Mutating a nanobody against an archaeal nucleotidyltransferase domain

The surface this nanobody covers is made of helices, a strand and nearby loops, where acidic and basic side chains lie among aromatic rings and leucines. It belongs to the target, an archaeal polymerase beta nucleotidyltransferase domain-containing protein. All structures and binding effects here are computed, not measured.

Target sequence: MNKEKIEQDLEFLKSDEKVLSILVFGSTVKGNTNEKSDIDICIVAPEKKPWKVLKKIYSNVNTEKKNYDVHTFEELSLRLKHRVMENHTPIWIRNKRKLEEYFYKYRKLWQDQAKARGVA

Starting nanobody: QVQLQESGGGLVQPGGSLRLSCAASGFIFSDYSMYWVRQAPEKGLEWVSTIRPDDGTTYYKDSVKGRFTVSRDNAKNTLYLQMNSLKPEDAAQYYCARGFLSGGGFGYRGQGTQVTVSS

Structure prediction before any mutation:
Amino acid sequence: MNKEKIEQDLEFLKSDEKVLSILVFGSTVKGNTNEKSDIDICIVAPEKKPWKVLKKIYSNVNTEKKNYDVHTFEELSLRLKHRVMENHTPIWIRNKRKLEEYFYKYRKLWQDQAKARGVA
Amino acid sequence: QVQLQESGGGLVQPGGSLRLSCAASGFIFSDYSMYWVRQAPEKGLEWVSTIRPDDGTTYYKDSVKGRFTVSRDNAKNTLYLQMNSLKPEDAAQYYCARGFLSGGGFGYRGQGTQVTVSS
Repeated sequence: MNKEKIEQDLEFLKSDEKVLSILVFGSTVKGNTNEKSDIDICIVAPEKKPWKVLKKIYSNVNTEKKNYDVHTFEELSLRLKHRVMENHTPIWIRNKRKLEEYFYKYRKLWQDQAKARGVA
Repeated sequence: QVQLQESGGGLVQPGGSLRLSCAASGFIFSDYSMYWVRQAPEKGLEWVSTIRPDDGTTYYKDSVKGRFTVSRDNAKNTLYLQMNSLKPEDAAQYYCARGFLSGGGFGYRGQGTQVTVSS
């Protein structure tokens, strides 16, 4: 995975004040013999509609040629949100404190759901 | 290998109804928001509807609100679009998608299904 290239490709998102961070998650493996391995990218933009975020990315980046699988954090299930929060490589973060505060809400929600399911 | 396969298109009269289906495989369907998009001849891809995974919250393009209903069955890995009160301007190739595909961002849309509205 080339973090600098991903950051360059998505640099236009930095000018959008509602975009809080750009993350890579999942088991993305560059150089793996699996030619279908996508780079899973997660955009955190709490105050922007997911559709508008994705439209802007797809208008500026040929994600198919770059092998980018782009998601917004807000549109993911709580389970996948938790997975992203626990295992990601940050590409760019506008404000680390705000990101951690935002994630804390979902970590708390995950813990509460785990307790209700009896997993302790 | 994400796979999406649309079906249920056809020819209907103005005011008619169709129900589109999208069979999904190769990913955990219940983890993702799903999209309906459409493309009319000589036009770009147009977002139609979105449905969220957990709570099933739905969003619609203004011109289809009240006429179209998106739904999902996570147990069957299937996305649906109920289209009522169809208008000539709704005629298009309809695609389901995981993530929005303007500019070809995924290999994660199917072949599409054609909706034709004419008398």

Numbering runs sequentially along each chain and follows no antibody scheme. In the starting model, the binder's CDR1 and CDR2 loops lie along target residues E74 to L80. Framework residues Y35 and W47, counting Y35 at the edge of CDR1, meet the target's E75 and W51 respectively. In CDR3, R98 forms a salt bridge with target D69, F100 rests on target L54, K55 and Y58, and Y108 hydrogen-bonds to target D38. Every mutation is in the binder, and each mutant is made from and compared with the running best, initially this design.

1. What does S33R, in CDR1, do to binding? Prediction: The mutant is predicted to bind far worse. Serine sits against target E75 and hydrogen-bonds to its backbone, whereas the arginine version cannot be placed reliably on the target. A positive charge beside a glutamate looks attractive, but there is probably no room for so long a side chain.

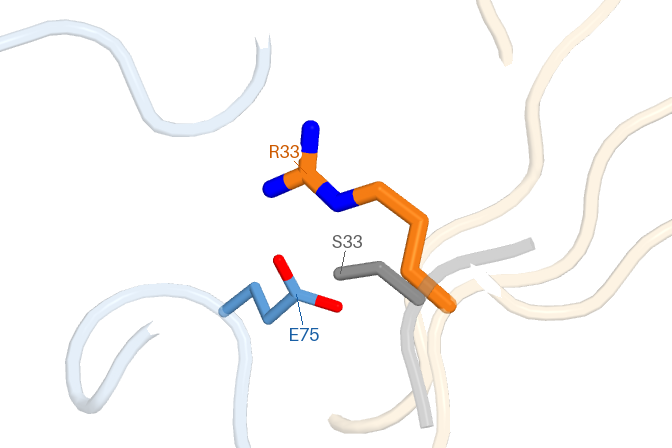
S33R beside target E75, with the old side chain in gray, the new one in orange and the target in blue. These views use one predicted model apiece and draw its polar contacts as dashes; the description keeps to bonds found in a majority of the models.

2. How does S33G fare at the same position? Prediction: Predicted affinity increases, and this becomes the running best. Glycine makes a backbone-to-backbone hydrogen bond with target E75. Binder Y35 gains contact with target W51, and binder F100 trades target K55 for V70. Removing the side chain plausibly lets the main chains fit more closely.

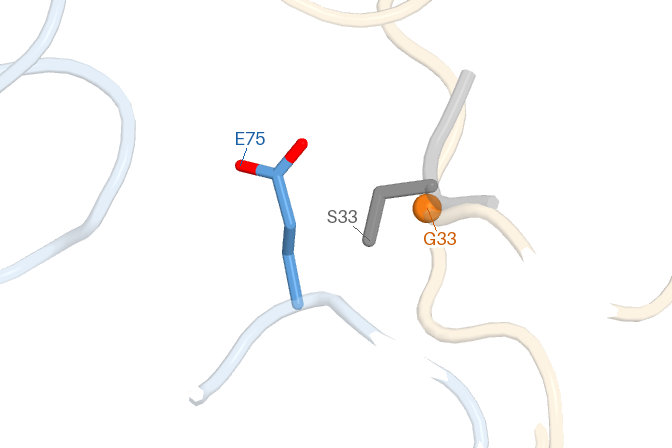
S33G beside target E75.

3. What follows from D31T in CDR1? Prediction: It is predicted to diminish binding greatly, so D31 stays. The aspartate forms a salt bridge with target R79, hydrogen-bonds to S77 and leans on L80. With threonine, no dependable binding arrangement emerges, perhaps because a neutral, branched side chain cannot replace the charge pairing.

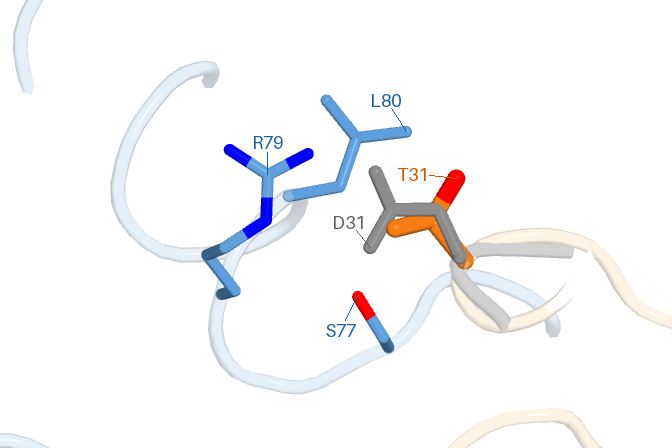
D31T laid onto the earlier design's pose, with target S77, R79 and L80.

4. What happens when G33D and Y35F are combined in CDR1? Prediction: Predicted affinity decreases sharply, and neither is kept. Both original residues hydrogen-bond to target E75, and the mutant's placement is uncertain. Aspartate brings a negative charge toward that glutamate, while phenylalanine lacks the tyrosine hydroxyl. Either could be harmful, and this mutant does not separate them.

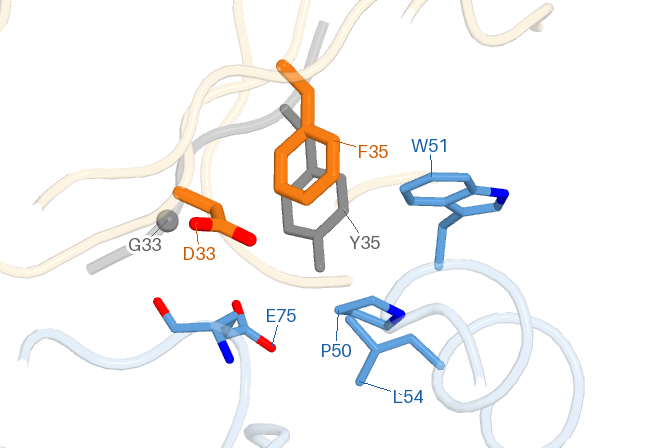
G33D and Y35F with target P50, W51, L54 and E75.

5. How does D31M compare with the running best? Prediction: This mutant is predicted to bind much worse and is set aside. The model finds no trustworthy way to dock it. Methionine could in principle lie against target L80, but it cannot pair with R79 as aspartate does. Together with D31T, this suggests that the site needs a short, negatively charged side chain.

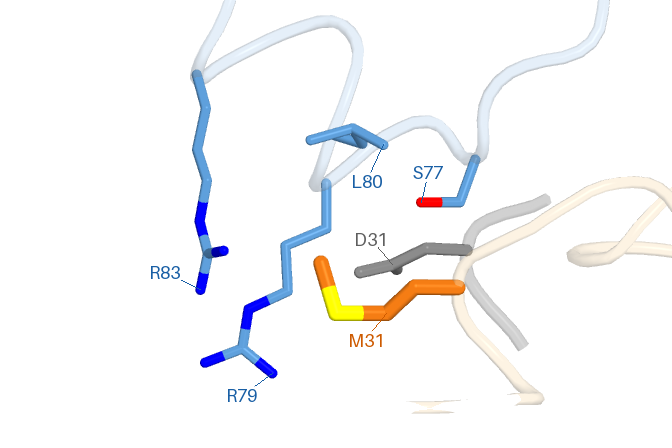
D31M with target S77, R79, L80 and R83.

6. What is the effect of G103F in CDR3? Prediction: Predicted affinity is essentially unchanged, and the running best keeps glycine. G103 only grazes the target around Y58 and N62 to E64, and the new ring finds no lasting partner. Elsewhere, binder F100 trades target V70 for K55, and binder R52 loses its hydrogen bond to target E74. A hydrophobic group with nothing to settle against seems to add little.

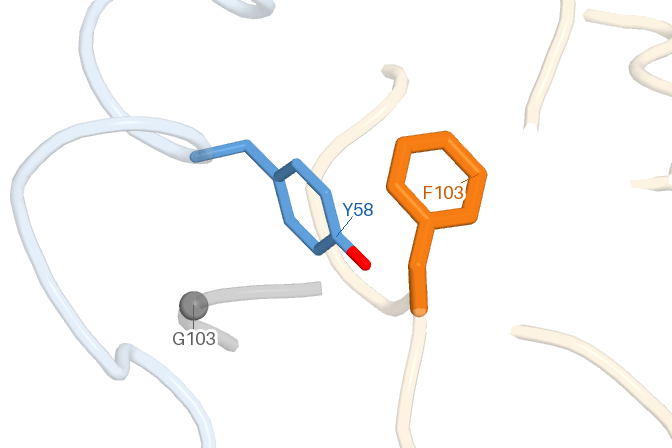
G103F near target Y58, with the old binder laid onto the new pose.

7. What does F100S, also in CDR3, do? Prediction: It is predicted to boost binding and is carried forward. Phenylalanine lies against target L54, I57, Y58, T63 and V70, whereas serine hydrogen-bonds to target D69 and touches H71. The neighboring binder L101 takes over both the contact with I57 and a main-chain hydrogen bond with V70, while binder S102 meets D69. The loop apparently rearranges, gaining a polar contact while leucine covers part of the hydrophobic patch.

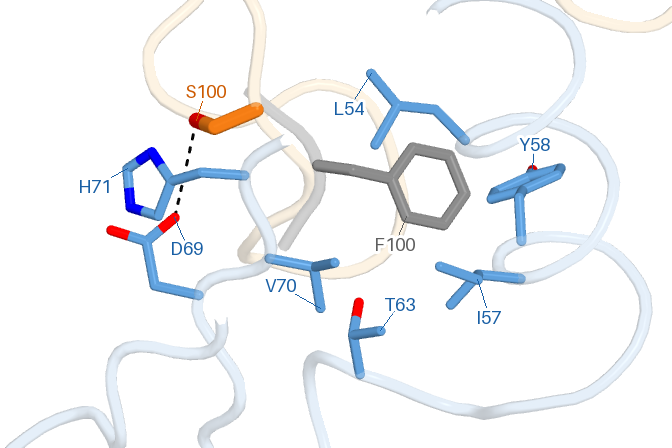
F100S with target L54, I57, Y58, T63, D69, V70 and H71.

8. What comes of reversing a charge in CDR2 with R52D? Prediction: There is a large decrease in predicted affinity, so arginine is retained. In the running best it only brushes target P50 and E74, yet the mutant has no reliable bound position. Lost contacts hardly explain this. Repulsion between aspartate and the target's E74 and E75 is a likelier cause.

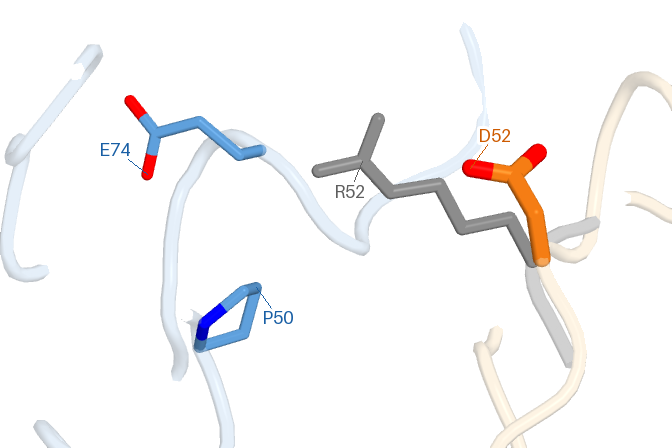
R52D with target P50 and E74.

9. How does CDR1 respond to Y32N? Prediction: The mutant is predicted to bind worse, and Y32 stays. Tyrosine rests against target H71 and L80, while asparagine makes only glancing contact with target E75. The small polar side chain probably cannot span the surface that the ring covers.

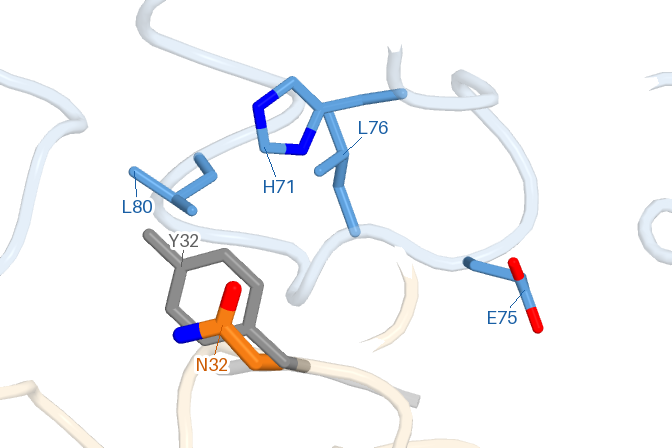
Y32N with target H71, E75, L76 and L80.

10. What do P53E in CDR2 and S102Y in CDR3 do together? Prediction: The pair is predicted to diminish binding severely and is dropped. Proline sits on target E75 and S77, and serine on target D69, but the mutant cannot be positioned with confidence. Glutamate may be repelled by E75, or tyrosine may crowd the strand around D69. Neither mutation can be blamed individually.

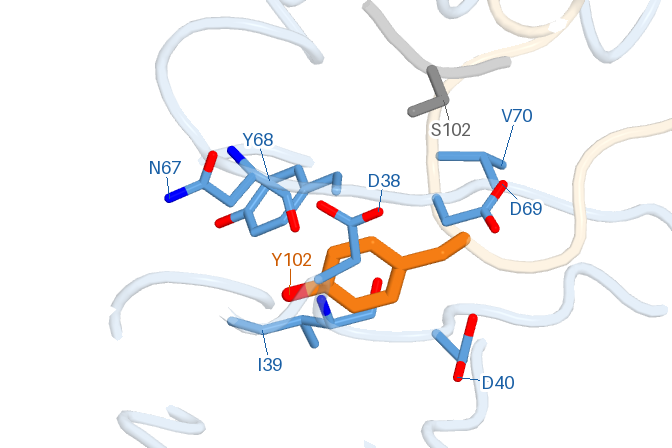
S102Y laid onto the earlier design's pose, with target D38 to D40 and N67 to V70.

11. What is the result of S100P in CDR3? Prediction: Predicted affinity decreases steeply, and serine remains. Proline touches target L54 and Y58 in place of serine's contacts with D69 and H71. Binder S102 also leaves target D69, and binder Y35 leaves target W51. With no hydrogen-bond donor and a restricted backbone, proline probably cannot support the loop shapes open to serine or phenylalanine.

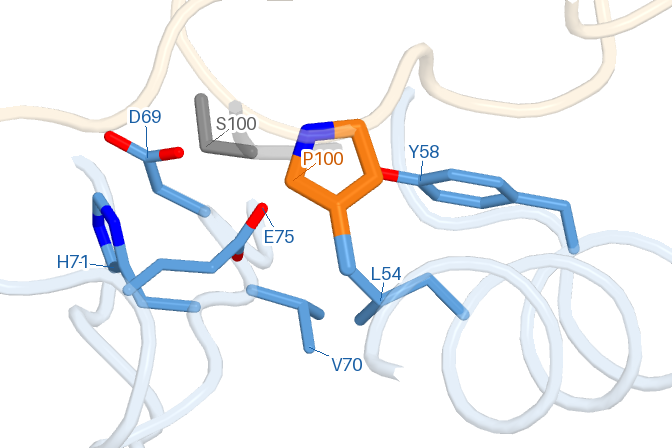
S100P with target L54, Y58, D69, V70, H71 and E75.

12. How does G105L in CDR3 change things? Prediction: This mutant is predicted to bind better and becomes the running best. Glycine scarcely reaches target Y58, whereas leucine settles against both L54 and Y58. Binder S102 now hydrogen-bonds to target D69, while binder R98 loses its salt bridge to that residue. The gain may come from covering the hydrophobic helix face, from restraining a flexible loop, or both.

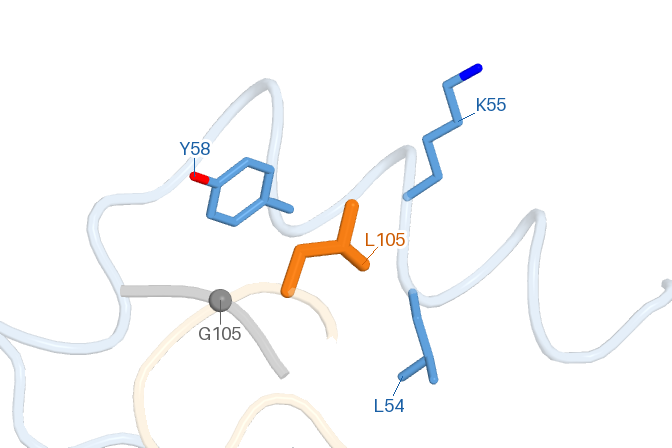
G105L with target L54, K55 and Y58.

13. What about P53L in CDR2? Prediction: It is predicted to diminish binding greatly, so proline is kept. Proline now fits against target E75 and L76, but leucine contacts S77 instead, and binder Y32 loses L76. New contacts from binder Y59 to target K49 and from the binder S102 backbone to target D69 do not compensate. Proline's compact ring probably helps hold CDR2 snugly against the target.

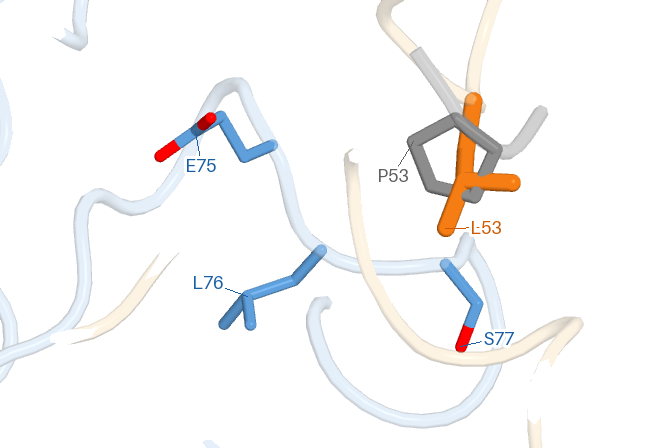
P53L with target E75, L76 and S77.

14. What does L101F do in CDR3? Prediction: Predicted affinity decreases, and leucine stays. It nestles among target L54, I57, Y58 and V70, with a main-chain hydrogen bond to V70. Phenylalanine packs only against Y58, with its backbone bonding to Y58 and D69. Binder S102 switches from target D69 to D38 and E64, and binder R98 regains its salt bridge. The flat ring seems to fit the patch less well, despite these new polar contacts.

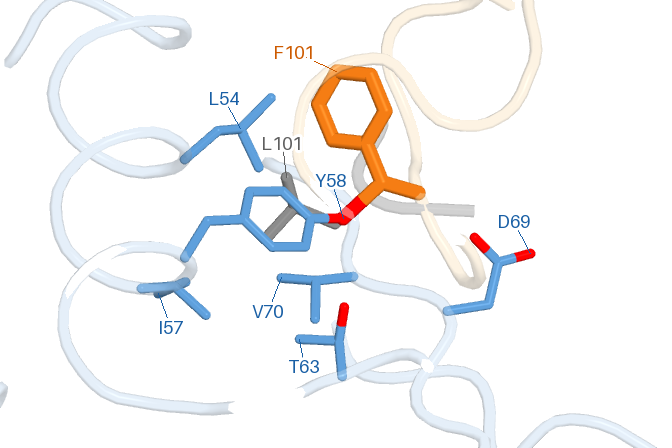
L101F with target L54, I57, Y58, T63, D69 and V70.

15. How does R98S, at the base of CDR3, fare? Prediction: The mutant is predicted to bind worse and is not kept. Arginine has only marginal contact with target D69 at this stage, and serine has no stable target contact. However, binder L101 loses target Y58 and its hydrogen bond with V70, and binder Y35 loses a hydrogen bond to the target W51 backbone. Arginine may support the loop's shape or supply favorable charge near D69.

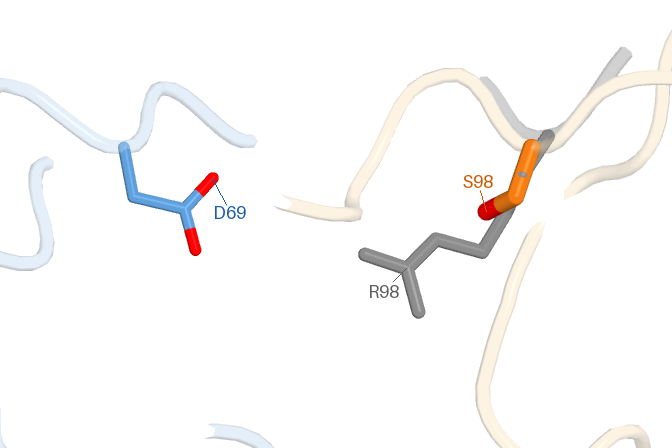
R98S near target D69.

16. What happens with R52M in CDR2 and L105P in CDR3 together? Prediction: They are predicted to boost binding, and both are kept. Arginine hydrogen-bonds to the target E74 backbone but lies near the like-charged K81, whereas methionine rests on target P50 and E75. Proline gives up leucine's packing and only skims target Y58. Binder Y35 gains target L54 while losing its bond to the W51 backbone, and binder L101 loses its bond to target V70. Relieved repulsion, new packing or a stiffer CDR3 could each contribute, but neither mutation is tested alone.

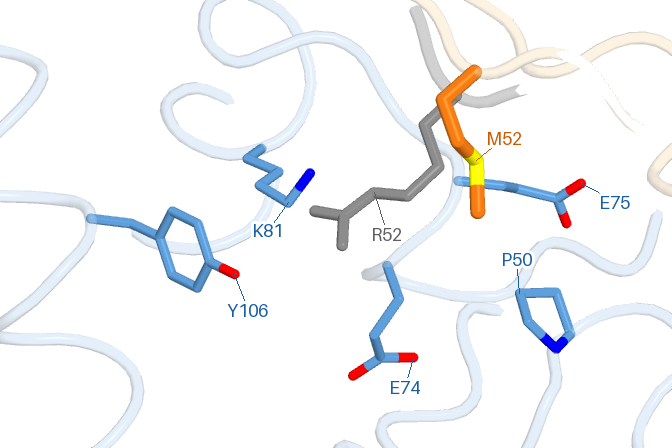
R52M with target P50, E74, E75, K81 and Y106.

The best design overall is mutant 16, which carries S33G, R52M, F100S and G105P. It is predicted to bind far better than the starting nanobody, and its interface is modelled with confidence.

Final sequence: QVQLQESGGGLVQPGGSLRLSCAASGFIFSDYGMYWVRQAPEKGLEWVSTIMPDDGTTYYKDSVKGRFTVSRDNAKNTLYLQMNSLKPEDAAQYYCARGSLSGGPFGYRGQGTQVTVSS

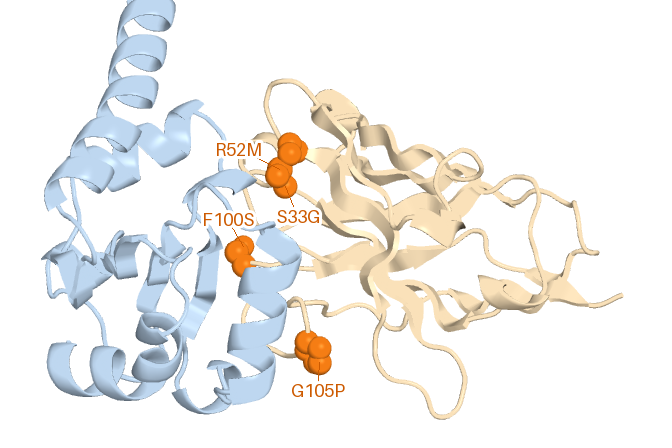
The final complex, with the target in pale blue, the binder in pale orange and the side chains that differ from the start as orange spheres.

The predictions favor a binder that closely follows the target from E75 to L80. That calls for aspartate at binder position 31 to meet target S77 and R79, an aromatic ring at 32, glycine at 33 against the target E75 backbone, and proline at 53. Binder Y35 and D54 add hydrogen bonds to target E75 and the L78 backbone respectively, while binder Y35, W47, T50, Y59 and F106 gather around target W51.

In CDR3, the predictions favor arginine at 98, a small polar residue at 100 and leucine at 101. These are not among the main contacts of the final model, so they may act partly through loop shape. At 105, leucine is preferred to glycine, while proline there and neutral methionine at 52 are supported only as a pair. The changes to avoid are bulk at 33 or 53, loss of the charge at 31 or the ring at 32, proline at 100, phenylalanine at 101, and new acidic side chains facing the target's E74 and E75.